Target, a SirB1 N-terminal domain-containing protein from Hemiselmis andersenii (possibly a single domain): MQVVAAINRVMFDELGFKGNEGEYYDPRNSFVTEVLRRRMGIPITLALVYVCVAERLGLRVQGVNAPSHFLLRVRDTMGGGTGGDGHYFIDVFNKGKVMSLDGVQVLLTALGWAPFGRIQLPECPPRSLFARMLRNLTAVYQAAGQTSSFILCLSQLLEVVRATDGESVEHYEQQIDEYRWTSSARILNP

Starting binder, a 120-residue nanobody: DVQLVESGGGLVQPGGSLRLSCAASGDTFSQNDFGWYRQAPGKQRELVATIDMDGYSFYADSVKGRFTISRDNAKNTVYLQMNSLRPEDTAVYYCNAAKKRSPYSFDAYWGQGTLVTVSS

The predicted pose of the binder on its target:
């Protein structure tokens, strides 16, 4: 808890990192170097920065997939967590706000995701977090009509997905083939 | 502003399958999250499934394992594949687009709906 409070103070209060509400879909929000320079990002890239800082301070922090959002979870800190369940959550887009599991469920319910049940919050390993960043970039480059950048991001995404155990690469390979076929000179039918 | 047109609704027997389509226009498709909602007669509109810009999907418990949401950014189209349909799936299905300013704040756009009837 003290380490989290210190990170939050320095990162969000002193250095002024914040969510980019003005231009949420700006591609610079998905480049960590631009996030560091501009002090603005989206949940995924702000989470990457936070995790890197936390790990250098000896705090293990893990990404968590949530509907329409992305959160961080702190676990396995020397035999104890917060609130008796051993875990607490950090919302990096909301200046590092610390929440219990119940607090997260209240938030997601208020946003309309699960008024009757508990929402699963699956872990997002660092490679998967990077994959989500690349997916955001592919969407941006596709919308901008930047074909070569789009294909490059898909190729990087394929490599990240291939390195992640248990995840299929087939649909990314299909996308790359389809996009190359439709956006360049036609390949003769086989 | 996003304009949404649903299609693919109809009458289907229990256990059958149906694929809904939502064609989007008027805004940058890839800068929106999308969802399917449904409303049965006399009931409140409820969430069925959503898909984020990065492809992350979320499903209501009542449809998990039976329904699949997907998006095709090249065709500006969102799909809902509905398998193992049940009479309680009978509803008007609405496509929704959400252009986010944050995880908590967004502008929402709705289609006119397409009727799905699951009956013998």
């Amino acid at each position: 808890m003290q380490v989290v409070a210190a990170i939050n103070r320095v990162m969000f209060d002193e250095l002024g990192f914040k969510g980019n509400e003005g231009e949420y879909y700006d591609p610079r929000n998905s480049f960590v170097t631009e996030v560091l320079r501009r002090r603005m990002g989206i949940p995924i890239t702000l989470a990457l920065v936070y995790v890197c800082v936390a790990e250098r301070l000896g705090l293990r922090v893990q990404g968590v997939n949530a509907p329409s959002h992305f959160l961080l979870r702190v676990r396995d800190t020397m035999g104890g967590g917060t609130g008796g369940d051993g875990h607490y959550f950090i919302d990096v887009f909301n200046k590092g706000k610390v929440m219990s599991l119940d607090g997260v469920q209240v938030l997601l319910t208020a946003l309309g995701w699960a008024p009757f049940g508990r929402i699963q919050l699956p872990e997002c390993p660092p490679r998967s977090l990077f994959a989500r960043m690349l997916r955001n970039l592919t969407a941006v480059y596709q919308a901008a009509g930047q074909t070569s950048s789009f294909i490059l991001c898909l190729s990087q995404l394929l490599e990240v997905v291939r390195a992640t155990d248990g995840e299929s690469v087939e649909h990314y390979e299909q996308q790359i083939d389809e996009y190359r076929w439709t956006s360049s000179a036609r390949i003769l039918n086989p | 502003d996003v304009q949404l047109v649903e299609s693919g609704g109809g009458l289907v027997q229990p256990g059958g399958s149906l694929r809904l389509s939502c064609a989007a226009s008027g805004d940058t498709f890839s800068q929106n999250d999308f969802g399917w909602y449904r409303q049965a007669p006399g009931k409140q509109r409820e969430l069925v499934a959503t898909i984020d810009m990065d492809g992350y999907s979320f499903y209501a418990d009542s449809v998990k394992g039976r329904f699949t949401i997907s998006r095709d950014n090249a065709k500006n189209t969102v799909y809902l594949q509905m398998n193992s349909l049940r009479p309680e799936d009978t509803a008007v299905y609405y496509c929704n687009a959400a252009k986010k300013r944050s995880p908590y704040s967004f502008d929402a756009y709705w289609g006119q709906g397409t009727l799905v009837t699951v009956s013998s």

The site combined target loops bearing Y24, Y25, S68, H69, F93 and W113, strand residues N65 and D91, and helical surfaces around L107–L111 and R132–A143. All structures and binding effects reported here were computed, and none was measured in the laboratory. Each mutant was made from the best design so far, the incumbent, and compared with it. Numbering is sequential along each chain rather than by an antibody scheme.

## Mutant 1: Y104R

Binder Y104, in CDR3, hydrogen-bonded to target H69 and D91 and lay against H69, L107 and L111. Its replacement by arginine was strongly disfavored by the calculation, and no reliable complex emerged. Although arginine could in principle pair with D91, it probably could not replace a ring that combined polar bonding with hydrophobic packing.

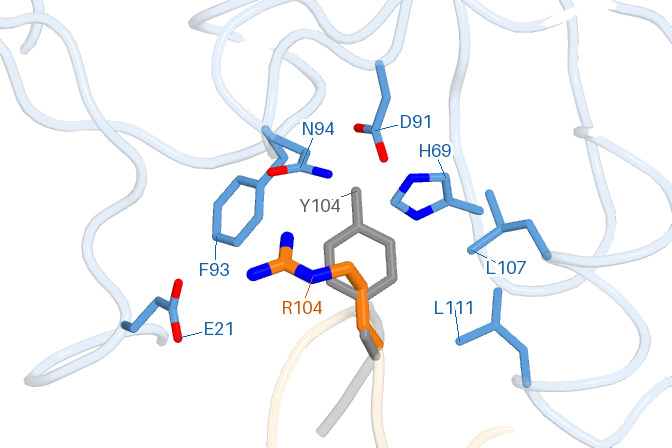
Y104R near target H69, D91, L107 and L111, with the old side chain gray, the new one orange and target residues blue. These views use one predicted model apiece and draw its polar contacts as dashes; the text counts only contacts that most of the models share.

## Mutant 2: S102F

CDR3 residue S102 rested against target E21 and F93. With phenylalanine there, the design was far inferior by the score. The binder could not be placed with confidence, perhaps because this part of the loop was fitted closely to a small polar side chain.

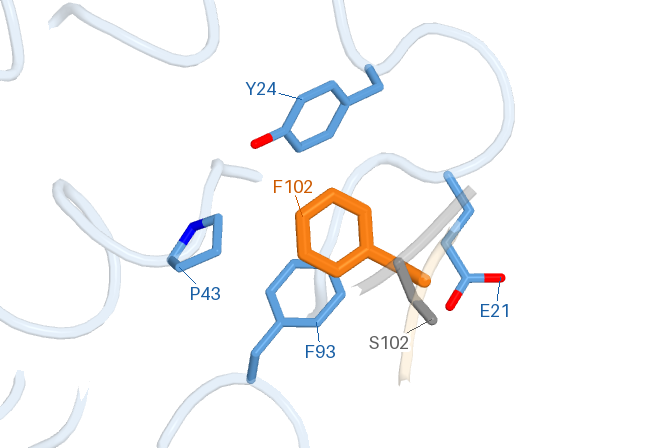
S102F beside target E21, Y24 and F93.

## Mutant 3: R101P/P103Y

In CDR3, R101 only grazed target N20, E21, Y24 and F93, whereas P103 sat against P43, H69 and F93. The mutant underperformed in silico. The binder shifted, with P101 meeting target Y24 and F93 and Y103 retaining only H69. Binder Y104 also lost its hydrogen bond to H69. Relocating the proline may have reshaped the loop, though the two mutations were not separated.

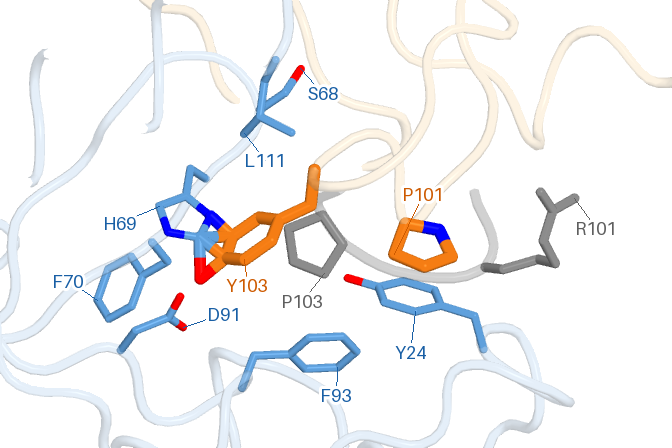
R101P/P103Y among target Y24, H69 and F93.

## Mutant 4: Y56Q/K100T

Y56 in CDR2 contacted target N65 and R132. K100 in CDR3 lay against target Y24 and hydrogen-bonded to S68 and, through its backbone, to Y25. The predicted effect was strongly negative, and no dependable pose was found. Threonine may have been too short to reach S68, but the loss of the tyrosine could also have contributed.

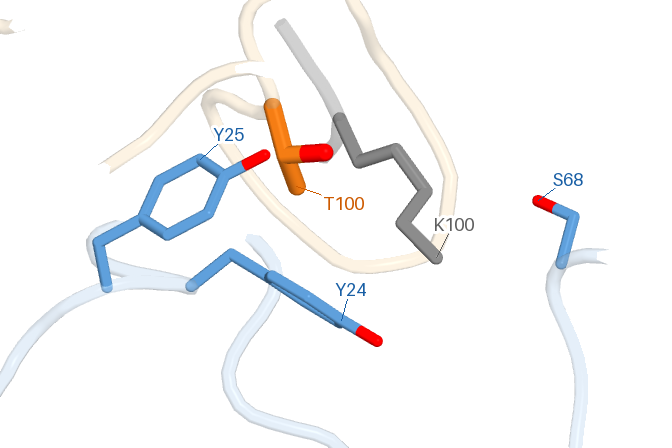
K100T near target Y24, Y25 and S68, with the mutant laid onto the earlier design's pose.

## Mutant 5: T50S/Y104H

This mutant altered CDR2 residue T50, which touched target W113, and Y104, which bridged target H69, D91, L107 and L111. It was predicted to bind more weakly. S50 still met W113, and H104 kept D91 and L107 but lost H69 and L111. The smaller ring seemed to fill the site less completely, although T50S may have shared the cost.

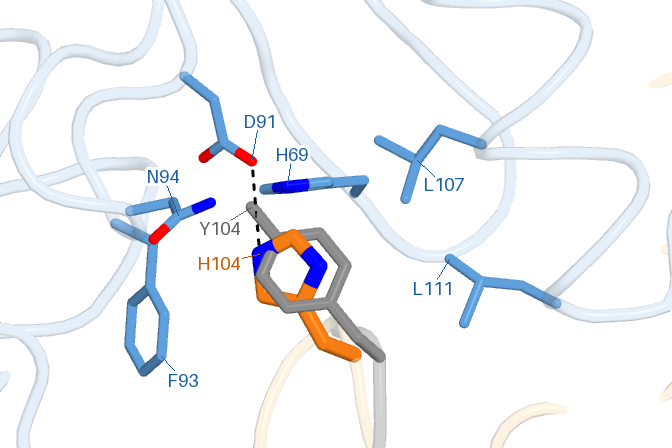
Y104H with target H69, D91, L107 and L111.

## Mutant 6: D54P/A98I

D54 in CDR2 formed a salt bridge with target R132 and contacted R135 and N136, while A98 in CDR3 scarcely reached target Y25. The pair was favored by the calculation and became the incumbent.

In a shifted pose, P54 kept R135 and N136 without the salt bridge, and I98 settled against target G112 and W113. Binder D33 gained contact with W113 and a hydrogen bond to S68, though K100 lost target Y24. Added hydrophobic packing or a stiffer CDR2 could explain the gain, but neither mutation was tested alone.

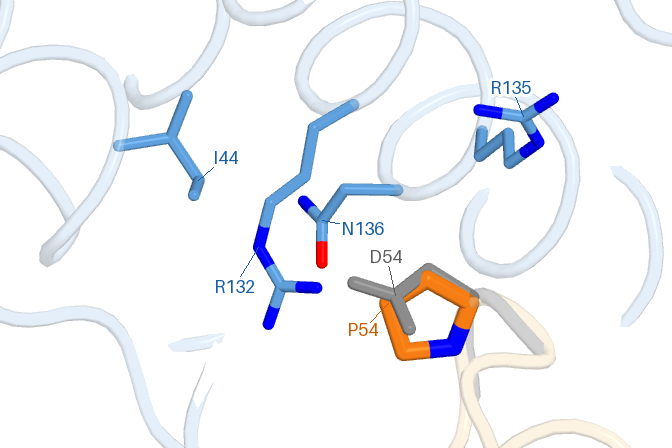
D54P beside target R132, R135 and N136.

## Mutant 7: Y104H

In the new incumbent, Y104 hydrogen-bonded to target D91 and contacted F93, L107 and L111. Histidine, introduced alone, was inferior by the score. H104 retained only F93, suggesting that tyrosine's greater reach was needed to engage the aspartate and both leucines together.

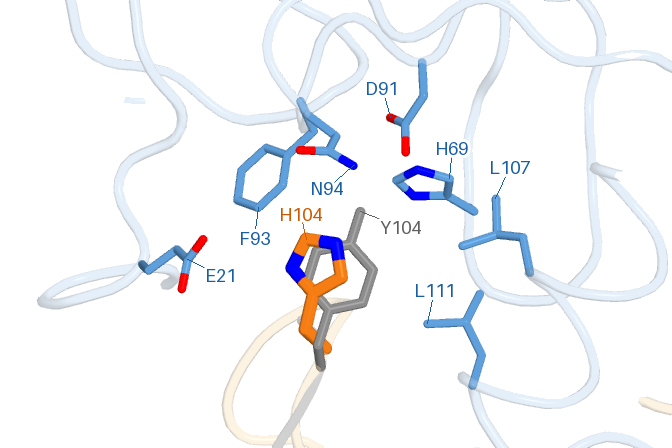
Y104H near target D91, F93, L107 and L111.

## Mutant 8: A108S

A108, near the end of CDR3, had no persistent contact with the target. The serine mutant outperformed the incumbent in silico and replaced it. S108 also stayed clear of the target, while binder S102 gained target Y24 and binder Y104 gained A110. An indirect effect on the loop was possible, but the contacts did not establish a cause.

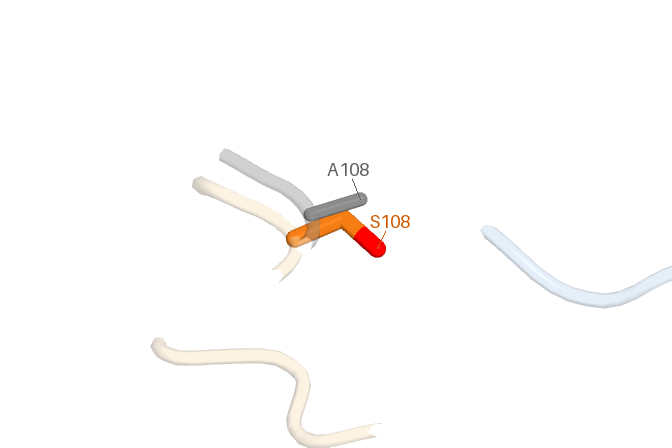
A108S, with no target residue close enough to be drawn.

## Mutant 9: T50S/S102G

Binder T50 now lay against target W113 and F116, and S102 against E21 and Y24. Trimming both side chains had a large negative predicted effect. S50 kept W113 but lost F116, G102 made no stable contact, and binder Y37 lost W113. Reduced packing and a more flexible CDR3 were both plausible causes.

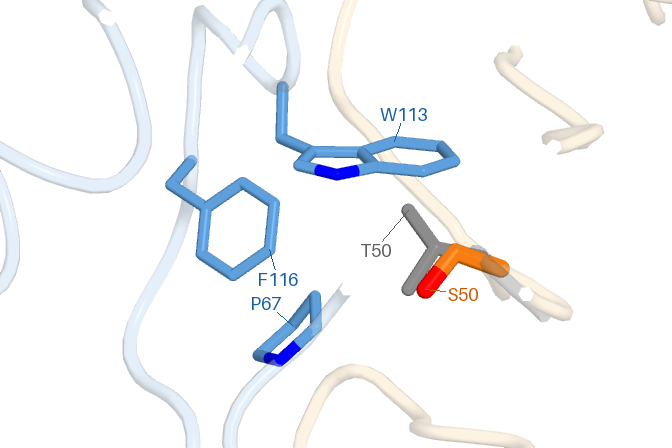
T50S next to target P67, W113 and F116.

## Mutant 10: G35L/F58M

G35 in CDR1 only brushed target W113, whereas F58 in CDR2 covered target N65, A66, P67, F116 and P122. The mutant was predicted to bind much more weakly. L35 remained at the margin of W113, M58 held none of the former contacts, and binder D33 and Y37 both lost W113. Methionine may have been a poor substitute for the flat ring, or the added leucine may have displaced its neighbors.

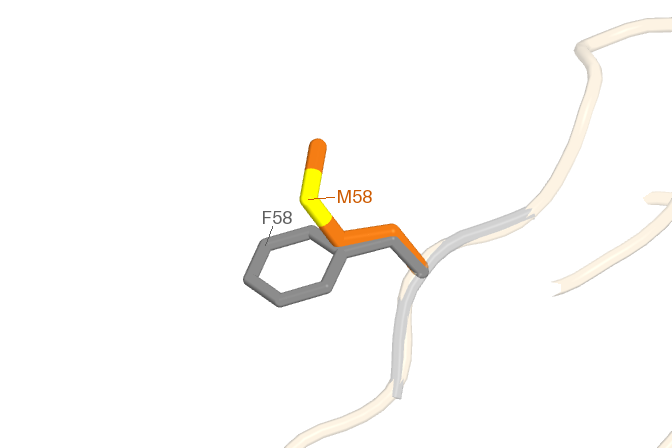
F58M, with the old binder laid onto the new pose and no target residue close enough to be drawn.

## Mutant 11: Y104I/F106Y

Binder Y104 bonded to target D91 and contacted L107, A110 and L111, and nearby F106 rested on L111 and G112. The calculation heavily disfavored the pair. Y106 preserved the contacts of phenylalanine, but I104 had no lasting ones. This pointed to position 104 as the likelier cause, since isoleucine offered neither the length nor the hydroxyl of tyrosine.

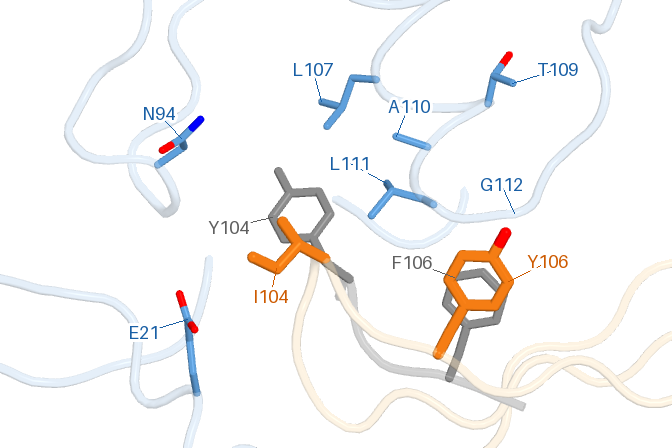
Y104I/F106Y by target L107, A110, L111 and G112.

## Mutant 12: Q31I/K100Y

Q31 in CDR1 touched target Y25 and A143, and the backbone of K100 hydrogen-bonded to Y25. This combination underperformed severely in silico and yielded no trustworthy pose. A β-branched residue at 31 or a rigid ring at 100 may have fitted poorly, but their effects could not be distinguished.

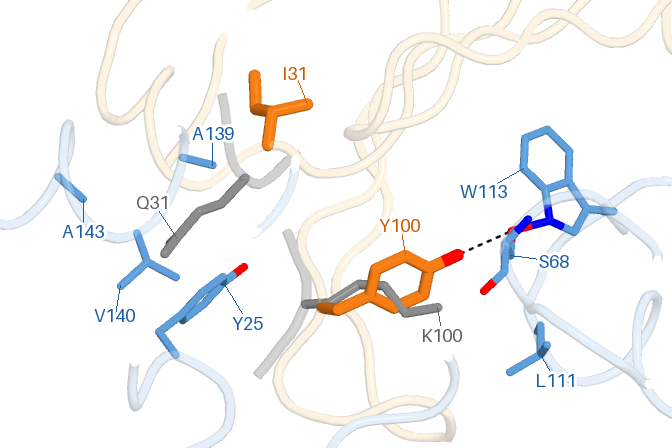
Q31I/K100Y near target Y25, S68, L111 and A143.

## Mutant 13: T28M/P103I

T28 in CDR1 contacted target A143, and P103 in CDR3 contacted Y24, H69 and F93. The predicted effect was negative. M28 made no steady contact, I103 exchanged H69 for L111, and binder S30 lost its hydrogen bond to the target A139 backbone. As in mutant 3, removing P103 may have loosened the loop, but a second mutation again obscured its role.

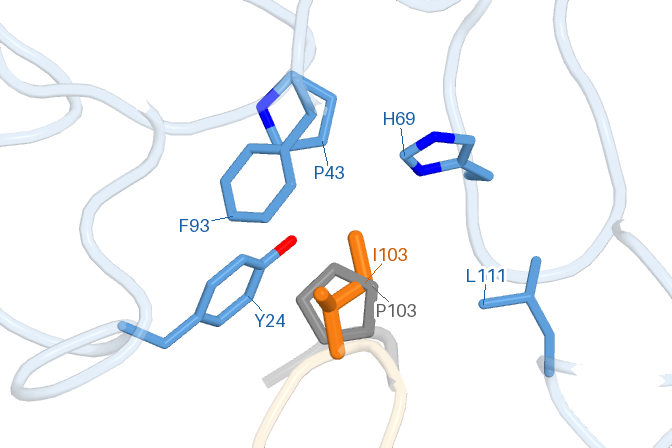
P103I among target Y24, H69, F93 and L111.

## Mutant 14: Y104T

Threonine alone replaced Y104, the binder's link to target D91, L107, A110 and L111. By the score, the mutant was greatly inferior. T104 did not engage the target, and binder S102 and P103 both lost Y24. A hydroxyl was evidently insufficient without a long aromatic side chain to position it.

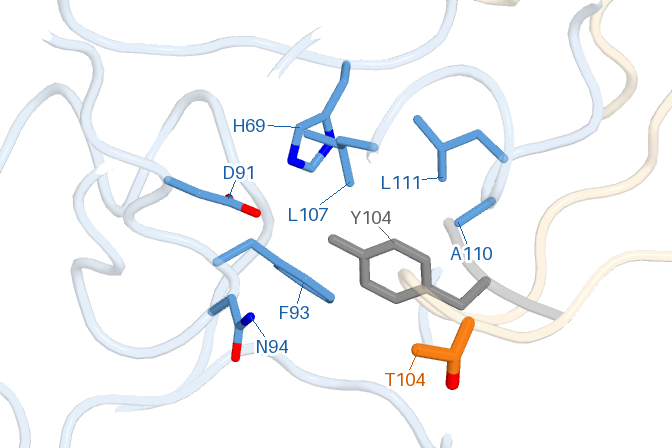
Y104T near target D91, L107, A110 and L111.

## Mutant 15: Q31L/K100R

Binder Q31 lay against target Y25 and A143, while K100 was held only by its backbone bond to Y25. The mutant was predicted to bind more tightly and became the incumbent.

L31 kept both contacts and added target A139 and V140, a nonpolar patch suited to leucine. R100 kept the Y25 bond, hydrogen-bonded to target S68 and the L111 backbone, and lay along L111, plausibly because its long arm ends in several hydrogen-bond donors. Binder D52 traded its salt bridge with R132 for a bond to the S68 backbone. Either mutation, or both, could have produced the gain.

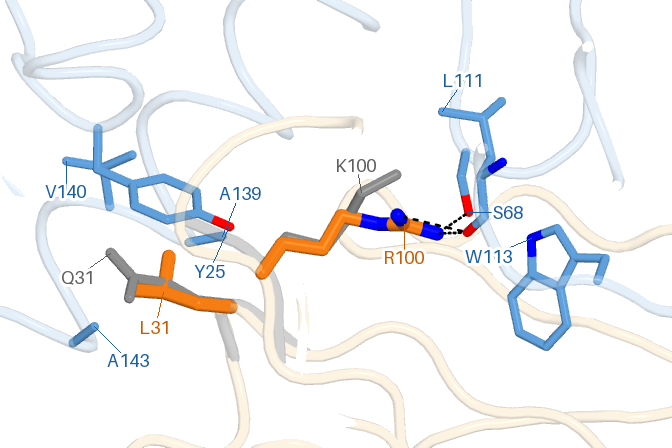
Q31L/K100R with target Y25, S68, L111, A139, V140 and A143.

## Mutant 16: Y56E

Y56 in CDR2 contacted target N65, R132 and R135. Glutamate left the predicted binding essentially unchanged, and the incumbent was retained. E56 lost R135 but added a hydrogen bond to N65, and binder D52 regained its salt bridge with R132. These polar gains may have offset the loss of the ring.

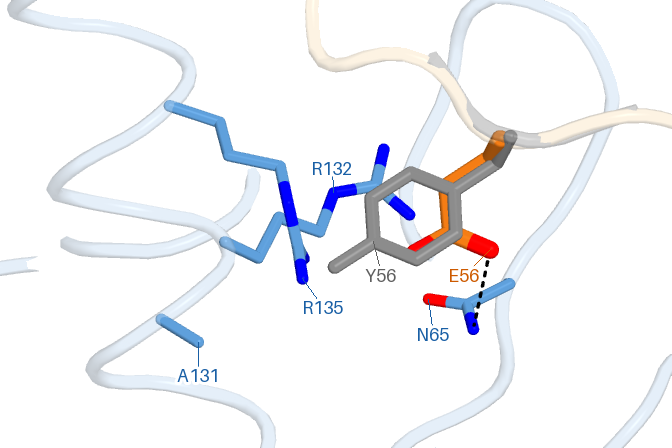
Y56E beside target N65, R132 and R135.

## Mutant 17: D33E/Y59H

D33 in CDR1 hydrogen-bonded to target S68 and touched W113, while Y59 in CDR2 was at the fringe of target F116. The calculation disfavored the mutant. Both new residues preserved those contacts, but binder L31 lost A139, and D52 switched from S68 back to R132. The longer glutamate may have nudged its neighbors, although the contacts gave no clear explanation.

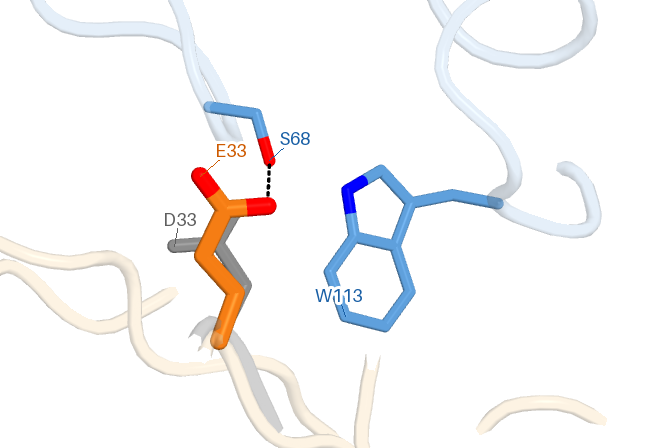
D33E next to target S68 and W113.

## Final design and requirements of the site

The best design was mutant 15, which carried Q31L/D54P/A98I/K100R/A108S. It was far superior to the starting nanobody by the score, and its interface was modelled with confidence.

Final sequence: DVQLVESGGGLVQPGGSLRLSCAASGDTFSLNDFGWYRQAPGKQRELVATIDMPGYSFYADSVKGRFTISRDNAKNTVYLQMNSLRPEDTAVYYCNAIKRRSPYSFDSYWGQGTLVTVSS

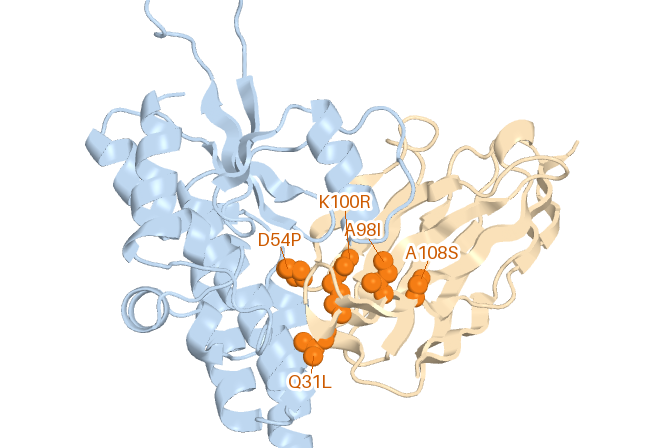
The whole final complex, with the target pale blue, the binder pale orange and side chains that differ from the start shown as orange spheres.

The predictions most clearly favored tyrosine at binder position 104, bonding to target D91 while packing against L107, A110 and L111. Arginine, histidine and threonine each did worse there, as did a pair containing isoleucine. Serine at 102 was preferred to phenylalanine, and serine at 108 helped without touching the target.

Evidence elsewhere came largely from paired mutations. The calculations favored nonpolar side chains around target W113 and F116, including I98, T50 and an aromatic F58, supported by framework L47. They also favored leucine at 31 against target Y25, A139 and V140, a long hydrogen-bond donor at 100, a short acid at 33 facing target S68, and proline at 103. Salt bridges to target R132 appeared dispensable, with proline accepted at 54, and position 56 tolerated either tyrosine or glutamate. The changes to avoid, by these predictions, were replacing Y104, adding bulk at 102, and combinations that removed F58 or P103, trimmed 50 and 102 together, or placed threonine or tyrosine at 100.